The target is a cytosolic protein from Borrelia, possibly a single domain of it: MILDIDTVQKYIIIILKKFKELVSEFDIEIINTYNHPYLSKLNVKKQNVLVIKFDNVEGLFTHNSRTGAFYDNVNEFSIFFMLYFVNFINNESERTVYSRNMKLHSLFSDFLHDSQSHKFTIDSSDEYNILLNIFIYNVSNLNQSGFLKLNAAHNNLAYCSSCTFKANLQIIEKLKET

The starting binder is a 63-residue minibinder: MREAEEVLKAAEQSDDDGVTLILIIYQSDLVTAMKRSKTDEERRAAARAIGQEFVDDYRRHLS

Modelled complex:
Amino acid sequence: MILDIDTVQKYIIIILKKFKELVSEFDIEIINTYNHPYLSKLNVKKQNVLVIKFDNVEGLFTHNSRTGAFYDNVNEFSIFFMLYFVNFINNESERTVYSRNMKLHSLFSDFLHDSQSHKFTIDSSDEYNILLNIFIYNVSNLNQSGFLKLNAAHNNLAYCSSCTFKANLQIIEKLKET
Amino acid sequence: MREAEEVLKAAEQSDDDGVTLILIIYQSDLVTAMKRSKTDEERRAAARAIGQEFVDDYRRHLS
Repeated sequence: MILDIDTVQKYIIIILKKFKELVSEFDIEIINTYNHPYLSKLNVKKQNVLVIKFDNVEGLFTHNSRTGAFYDNVNEFSIFFMLYFVNFINNESERTVYSRNMKLHSLFSDFLHDSQSHKFTIDSSDEYNILLNIFIYNVSNLNQSGFLKLNAAHNNLAYCSSCTFKANLQIIEKLKET
Repeated sequence: MREAEEVLKAAEQSDDDGVTLILIIYQSDLVTAMKRSKTDEERRAAARAIGQEFVDDYRRHLS
């Protein structure tokens, strides 16, 4: 049993939610533009937004391994995604907002570095458990789009920067002991 | 893309928070694509793709 791509993307979102809780003082809102139930509930007064865009899937491997007294099926692949760190100015200097944007990138880098692989156990059927191991790392330079003026109806500014990340995933179908 | 231009004009007049974020991402993607493109053909292809994604995001937000 192989997890579909939508399910894998949900687990990547769960990892981002762990980061959000780690840095809870920033009150981050996580937005996924492809699965957008969150856009209708977005409140601009939340000053710190993390937008995720999923990209292509690379490399799909299947191999068998023996773990203990039973056999497993292992699938490995990668999914690319972009993260946008968007920080709105609200009665603040541009310097303060820029510094907050850079700090969030540094904290996210620390979160990925200190992370002991993100592991999930999924009870998928009577016959199988699914073990999901996810490793996320930066694969691009930081792109700084700068302060963007949003529209003529609003004189809002936001600082936006982005990076591309690669999630390497191992999906292990582990037979339940009989 | 005349549809993308019409959607952009509507989006720029909106006070909706979701539309604001979609505009920011669109602008950010355009800046990134213009910096990375080496030929006019690459720029036009990137702009077309980014414009279509913007239209899709905008319409999905409204639905």

The site centers on target strands that display hydrophobic residues, including V49, V51, V86 and F88, alongside K53 and Y84. Target loops carrying T33, N143, S145 and L150 border it. The binder lays its second helix across the strands, with its third helix at the edge. All structures and outcomes here are computed predictions, and none comes from an experiment. Each step mutates the incumbent, the best design so far.

## Step 1: E12->R

Binder E12, in the first helix, only grazes target N151. Predicted affinity is higher with arginine, and this variant becomes the incumbent. R12 forms a backbone-to-backbone hydrogen bond with target A152, while binder T20, L23 and Q27 gain contacts along the same loop. The benefit may come from seating against that loop more than from charge.

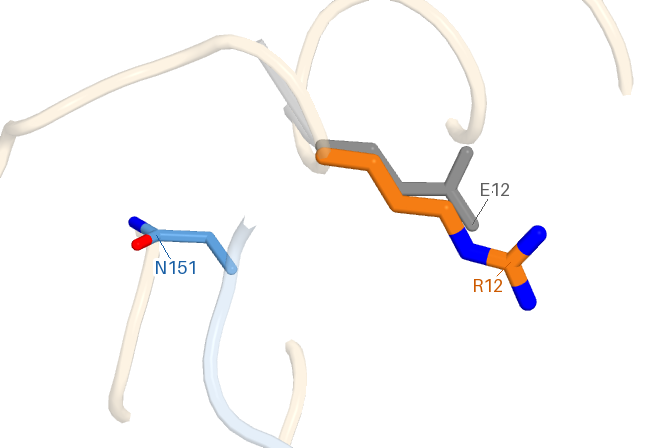
E12->R beside target N151, with the old side chain gray, the new one orange and target residues blue. Here and below, any dashes link polar atoms that lie close in one sampled model; some don't hold up in repeat predictions, and the text doesn't count them.

## Step 2: I25->W + Q27->L

In the second helix, I25 rests against target V51 and Y84, while Q27 touches target L148 and hydrogen-bonds to the K149 backbone. The variant is a far poorer predicted binder, with no reliable placement on the target. Tryptophan may be too bulky, and leucine cannot make glutamine's side-chain hydrogen bonds.

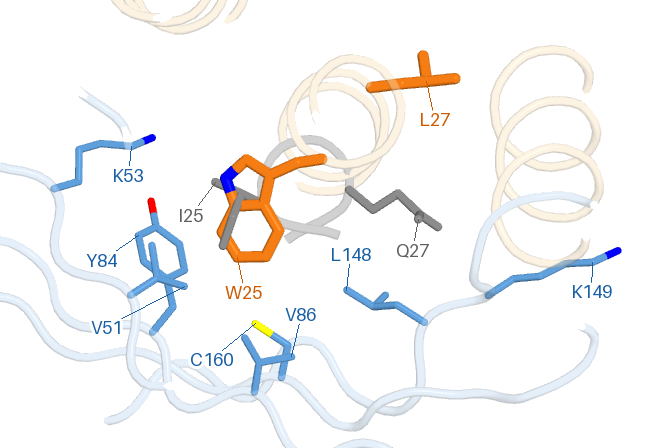
I25->W + Q27->L overlaid on the incumbent's pose, near target V51, Y84, L148 and K149.

## Step 3: D29->E + E53->I

Binder D29 and E53, on the second and third helices, both form salt bridges with target K53, and D29 also hydrogen-bonds to target Y84. Predicted affinity is much lower. E29 keeps both partners, but I53 makes no lasting contact and the binder shifts. Removing one acid or lengthening the other could upset the fit around the lysine.

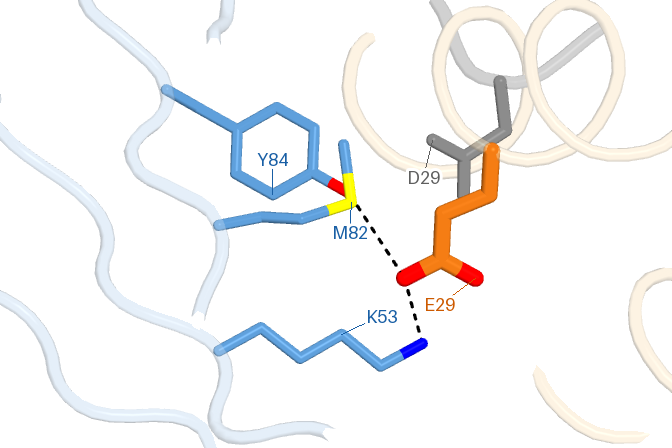
D29->E with target K53, M82 and Y84.

## Step 4: A11->T + I25->D

Binder A11 brushes target N151 from the first helix, and I25 covers target V51 and Y84. This pair gives far lower predicted affinity and no dependable bound structure. Burying aspartate's charge is the likelier cause, although the threonine is not tested alone.

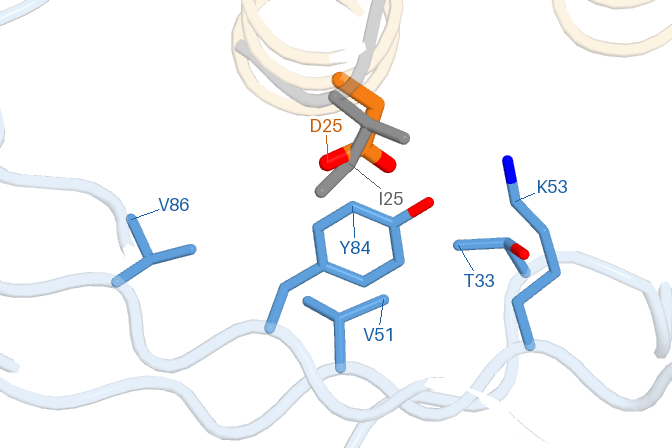
I25->D superimposed on the incumbent's pose, near target V51, K53 and Y84.

## Step 5: R12->M + I24->K

Binder R12 bonds through its backbone to target A152, while I24, in the second helix, nestles among target V86, F88, L150 and C160. The result is a much poorer predicted binder whose position is uncertain. A charged lysine probably suits this nonpolar patch badly, though methionine may contribute.

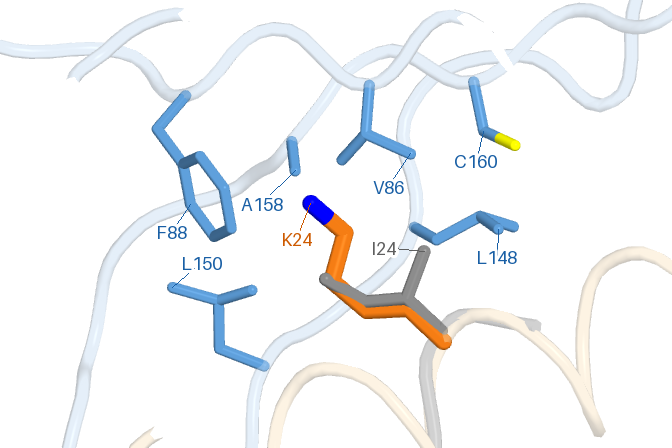
I24->K overlaid on the incumbent's pose, among target V86, F88, L150 and C160.

## Step 6: I24->E + R36->L

Binder I24 occupies that same patch, whereas R36, farther along the helix, scarcely reaches target N143. Predicted affinity is again far lower, and no clear binding mode emerges. Together with step 5, this suggests that the patch tolerates neither charge, although both steps include a second mutation.

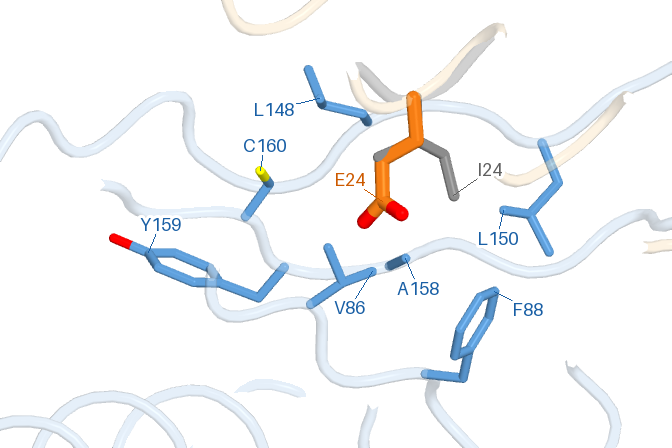
I24->E placed on the incumbent's pose, among target V86, F88, L150 and C160.

## Step 7: R12->L + Q13->I

Binder R12 has its backbone bond to target A152, which neighboring Q13 only skims. The variant is a poorer predicted binder. L12 preserves the bond and I13 remains marginal, while contacts elsewhere are both gained and lost. These changes do not clearly explain the decline.

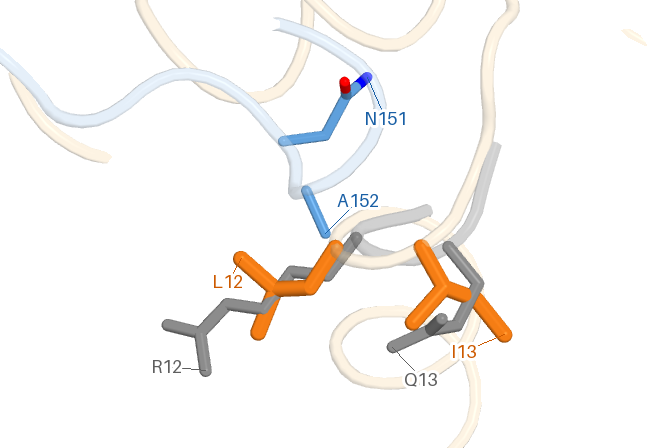
R12->L + Q13->I beside target N151 and A152.

## Step 8: Q13->E + S28->Y

Binder Q13 lies at the fringe by target A152, and S28, in the second helix, touches target Y84 and hydrogen-bonds to S145. The pair makes a better predicted binder, so both mutations carry forward. E13 has no stable contact, but Y28 lies against target Y84, N143 to S145 and C160 to S162, hydrogen-bonding to N143 and S162. The ring plausibly fills space that serine leaves empty, though its effect is not isolated.

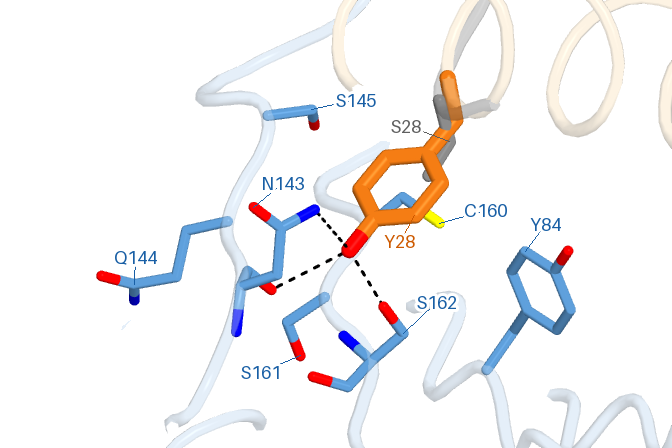
S28->Y with target Y84, N143, S145 and S162.

## Step 9: D17->Y + Y28->S

Binder D17, early in the second helix, touches target V44 and hydrogen-bonds to its backbone, while Y28 holds the network just described. Predicted affinity is much lower. Y17 meets target L42, K45 and F88, S28 retains only target Y84 and S145, and binder L21 loses several hydrophobic partners. Since earlier incumbents tolerate serine, the bulky Y17 may add to the damage by displacing L21.

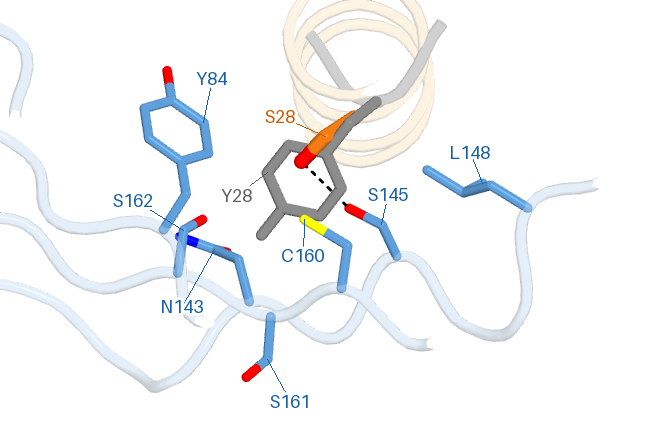
Y28->S with target Y84, N143, S145 and S162.

## Step 10: L21->M + I24->A

Binder L21 sits among target I31, L42, V49, V51 and V86, and I24 now leans on target F88. A far poorer predicted binder results, lacking a well-defined pose. Alanine probably leaves a gap, and flexible methionine may fit less snugly than leucine.

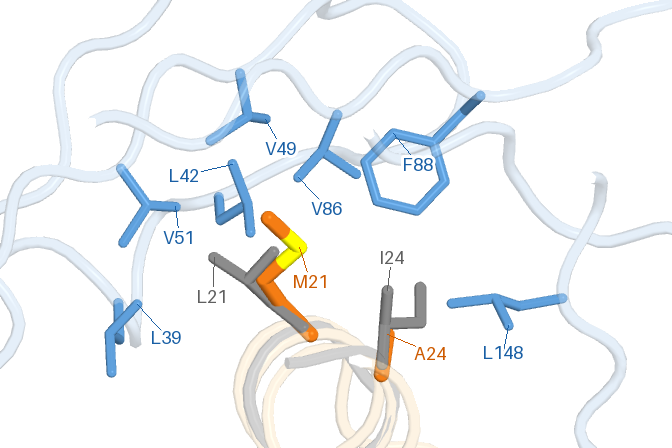
L21->M + I24->A overlaid on the incumbent's pose, near target L42, V49, V51, V86 and F88.

## Step 11: I24->V + R60->W

Binder I24 contacts target F88, while R60, in the third helix, touches target H36 and hydrogen-bonds to the T33 backbone. Predicted affinity is higher, and the incumbent takes both mutations. V24 fits among target V86, F88, L150, A158 and C160. W60 hydrogen-bonds to target T33 and lies against Y34 and N35. The smaller valine may let the helix settle while tryptophan covers the loop, but their shares cannot be separated.

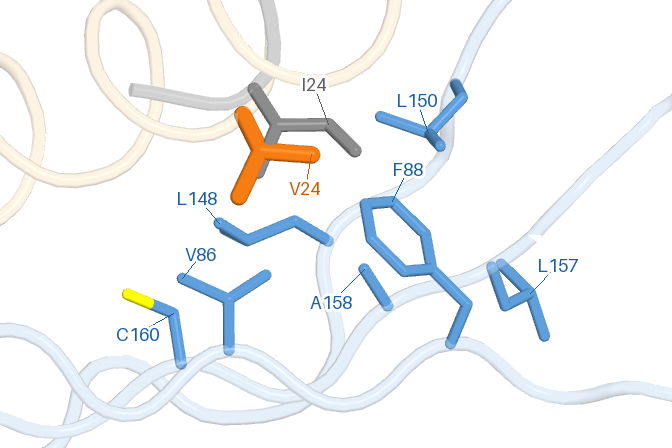
I24->V among target V86, F88, L150, A158 and C160.

## Step 12: Q27->V + W60->L

Binder Q27 bonds to the backbone of target K149, and W60 engages target T33 to N35. With these replacements, predicted affinity is far lower and the binder cannot be placed reliably. Neither new side chain can hydrogen-bond, which may loosen the hold on both loops.

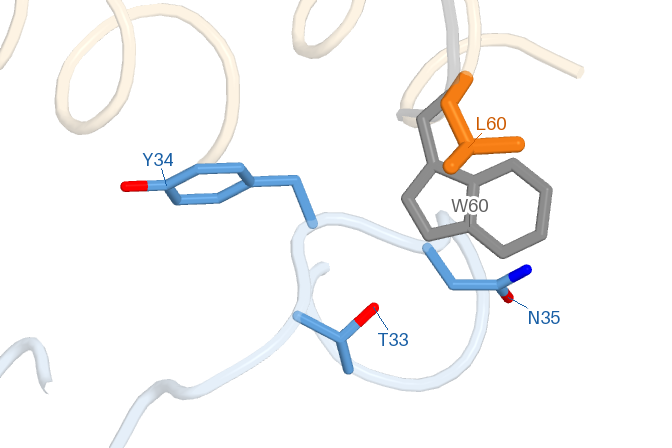
W60->L superimposed on the incumbent's pose, beside target T33, Y34 and N35.

## Step 13: A33->F

Binder A33, in the second helix, has no persistent contact with the target. Phenylalanine makes a poorer predicted binder. It finds no steady partner either, and binder I22, V24 and V31 lose contact with target Y34, F88 and S145, respectively. Its bulk may disturb the helix's seating indirectly.

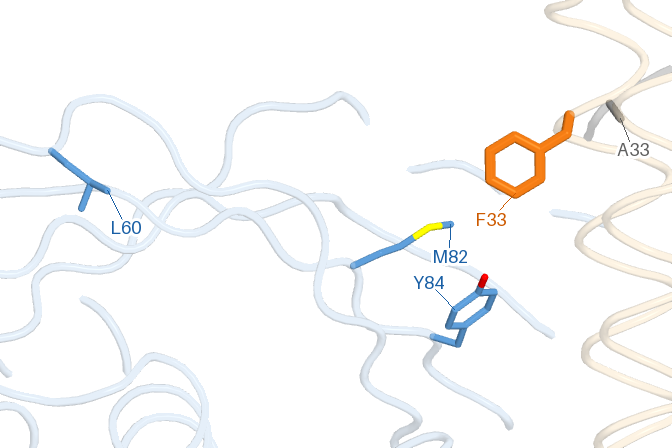
A33->F with target L60, M82 and Y84.

## Step 14: L21->I + D57->T

Binder L21 fills its hydrophobic cluster, and D57, in the third helix, rests on target Y34. Predicted affinity is lower. I21 gains target F88 but gives up V51 and V86, T57 hardly reaches target T33, and binder W60 loses its hydrogen bond there. Isoleucine's branching near the backbone may fit less well, or the loosened third helix may be responsible.

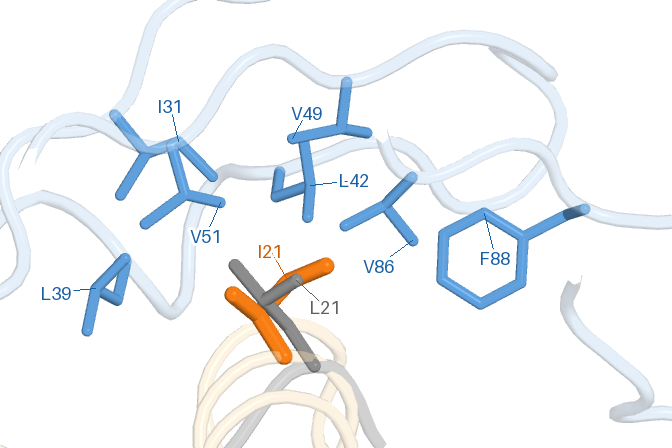
L21->I among target I31, L42, V49, V51, V86 and F88.

## Step 15: A45->E + I50->D

Binder A45 and I50 lie in the third helix, neither in steady contact with the target. The variant is a much poorer predicted binder, with no trustworthy pose. Interface contacts do not account for this, but the new charges may destabilize the binder's own fold.

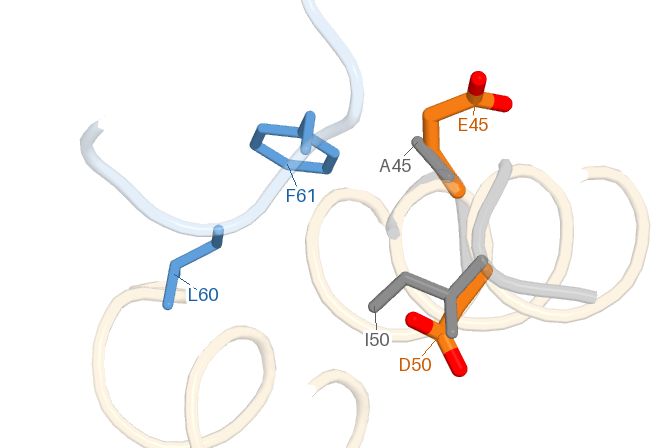
A45->E + I50->D overlaid on the incumbent's pose, with target L60 and F61.

## The resulting design

The best design carries E12->R + Q13->E + I24->V + S28->Y + R60->W, and its predicted affinity is far higher than the starting binder's. Its sequence is: MREAEEVLKAARESDDDGVTLILVIYQYDLVTAMKRSKTDEERRAAARAIGQEFVDDYRWHLS

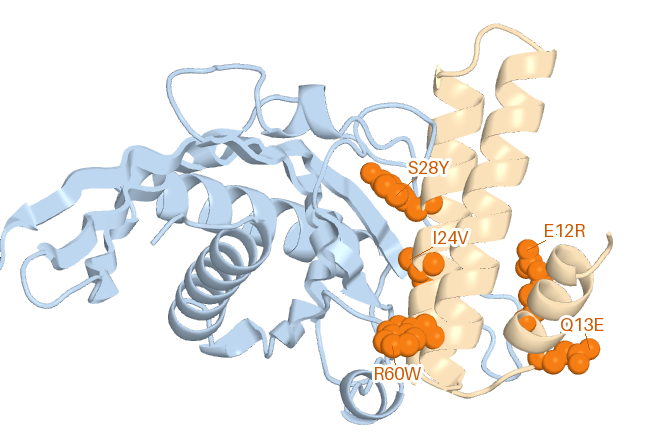
The final complex, with the target pale blue, the binder pale orange and side chains that differ from the start as orange spheres.

The predictions favor a second helix that presents aliphatic side chains to the target's strands: leucine at binder position 21, valine at 24 and isoleucine at 25. Beside them, they favor tyrosine at 28, which combines a broad ring with hydrogen bonds to target N143 and S162.

Around this center, the preferred designs keep polar partners for the target: D17 and Q27 for the backbone of target V44 and K149, and the acids D29 and E53 for target K53. Tryptophan at binder position 60 suits the target's T33 to N35 loop, and R12 accompanies closer contact around target N151.

Most mutations come in pairs, so individual preferences remain inferences. Within that limit, the predictions disfavor charge at binder positions 24 and 25, alanine at 24, large aromatics at 17, 25 or 33, aliphatic replacements for the hydrogen-bonding and salt-bridging residues, and acids introduced together at 45 and 50.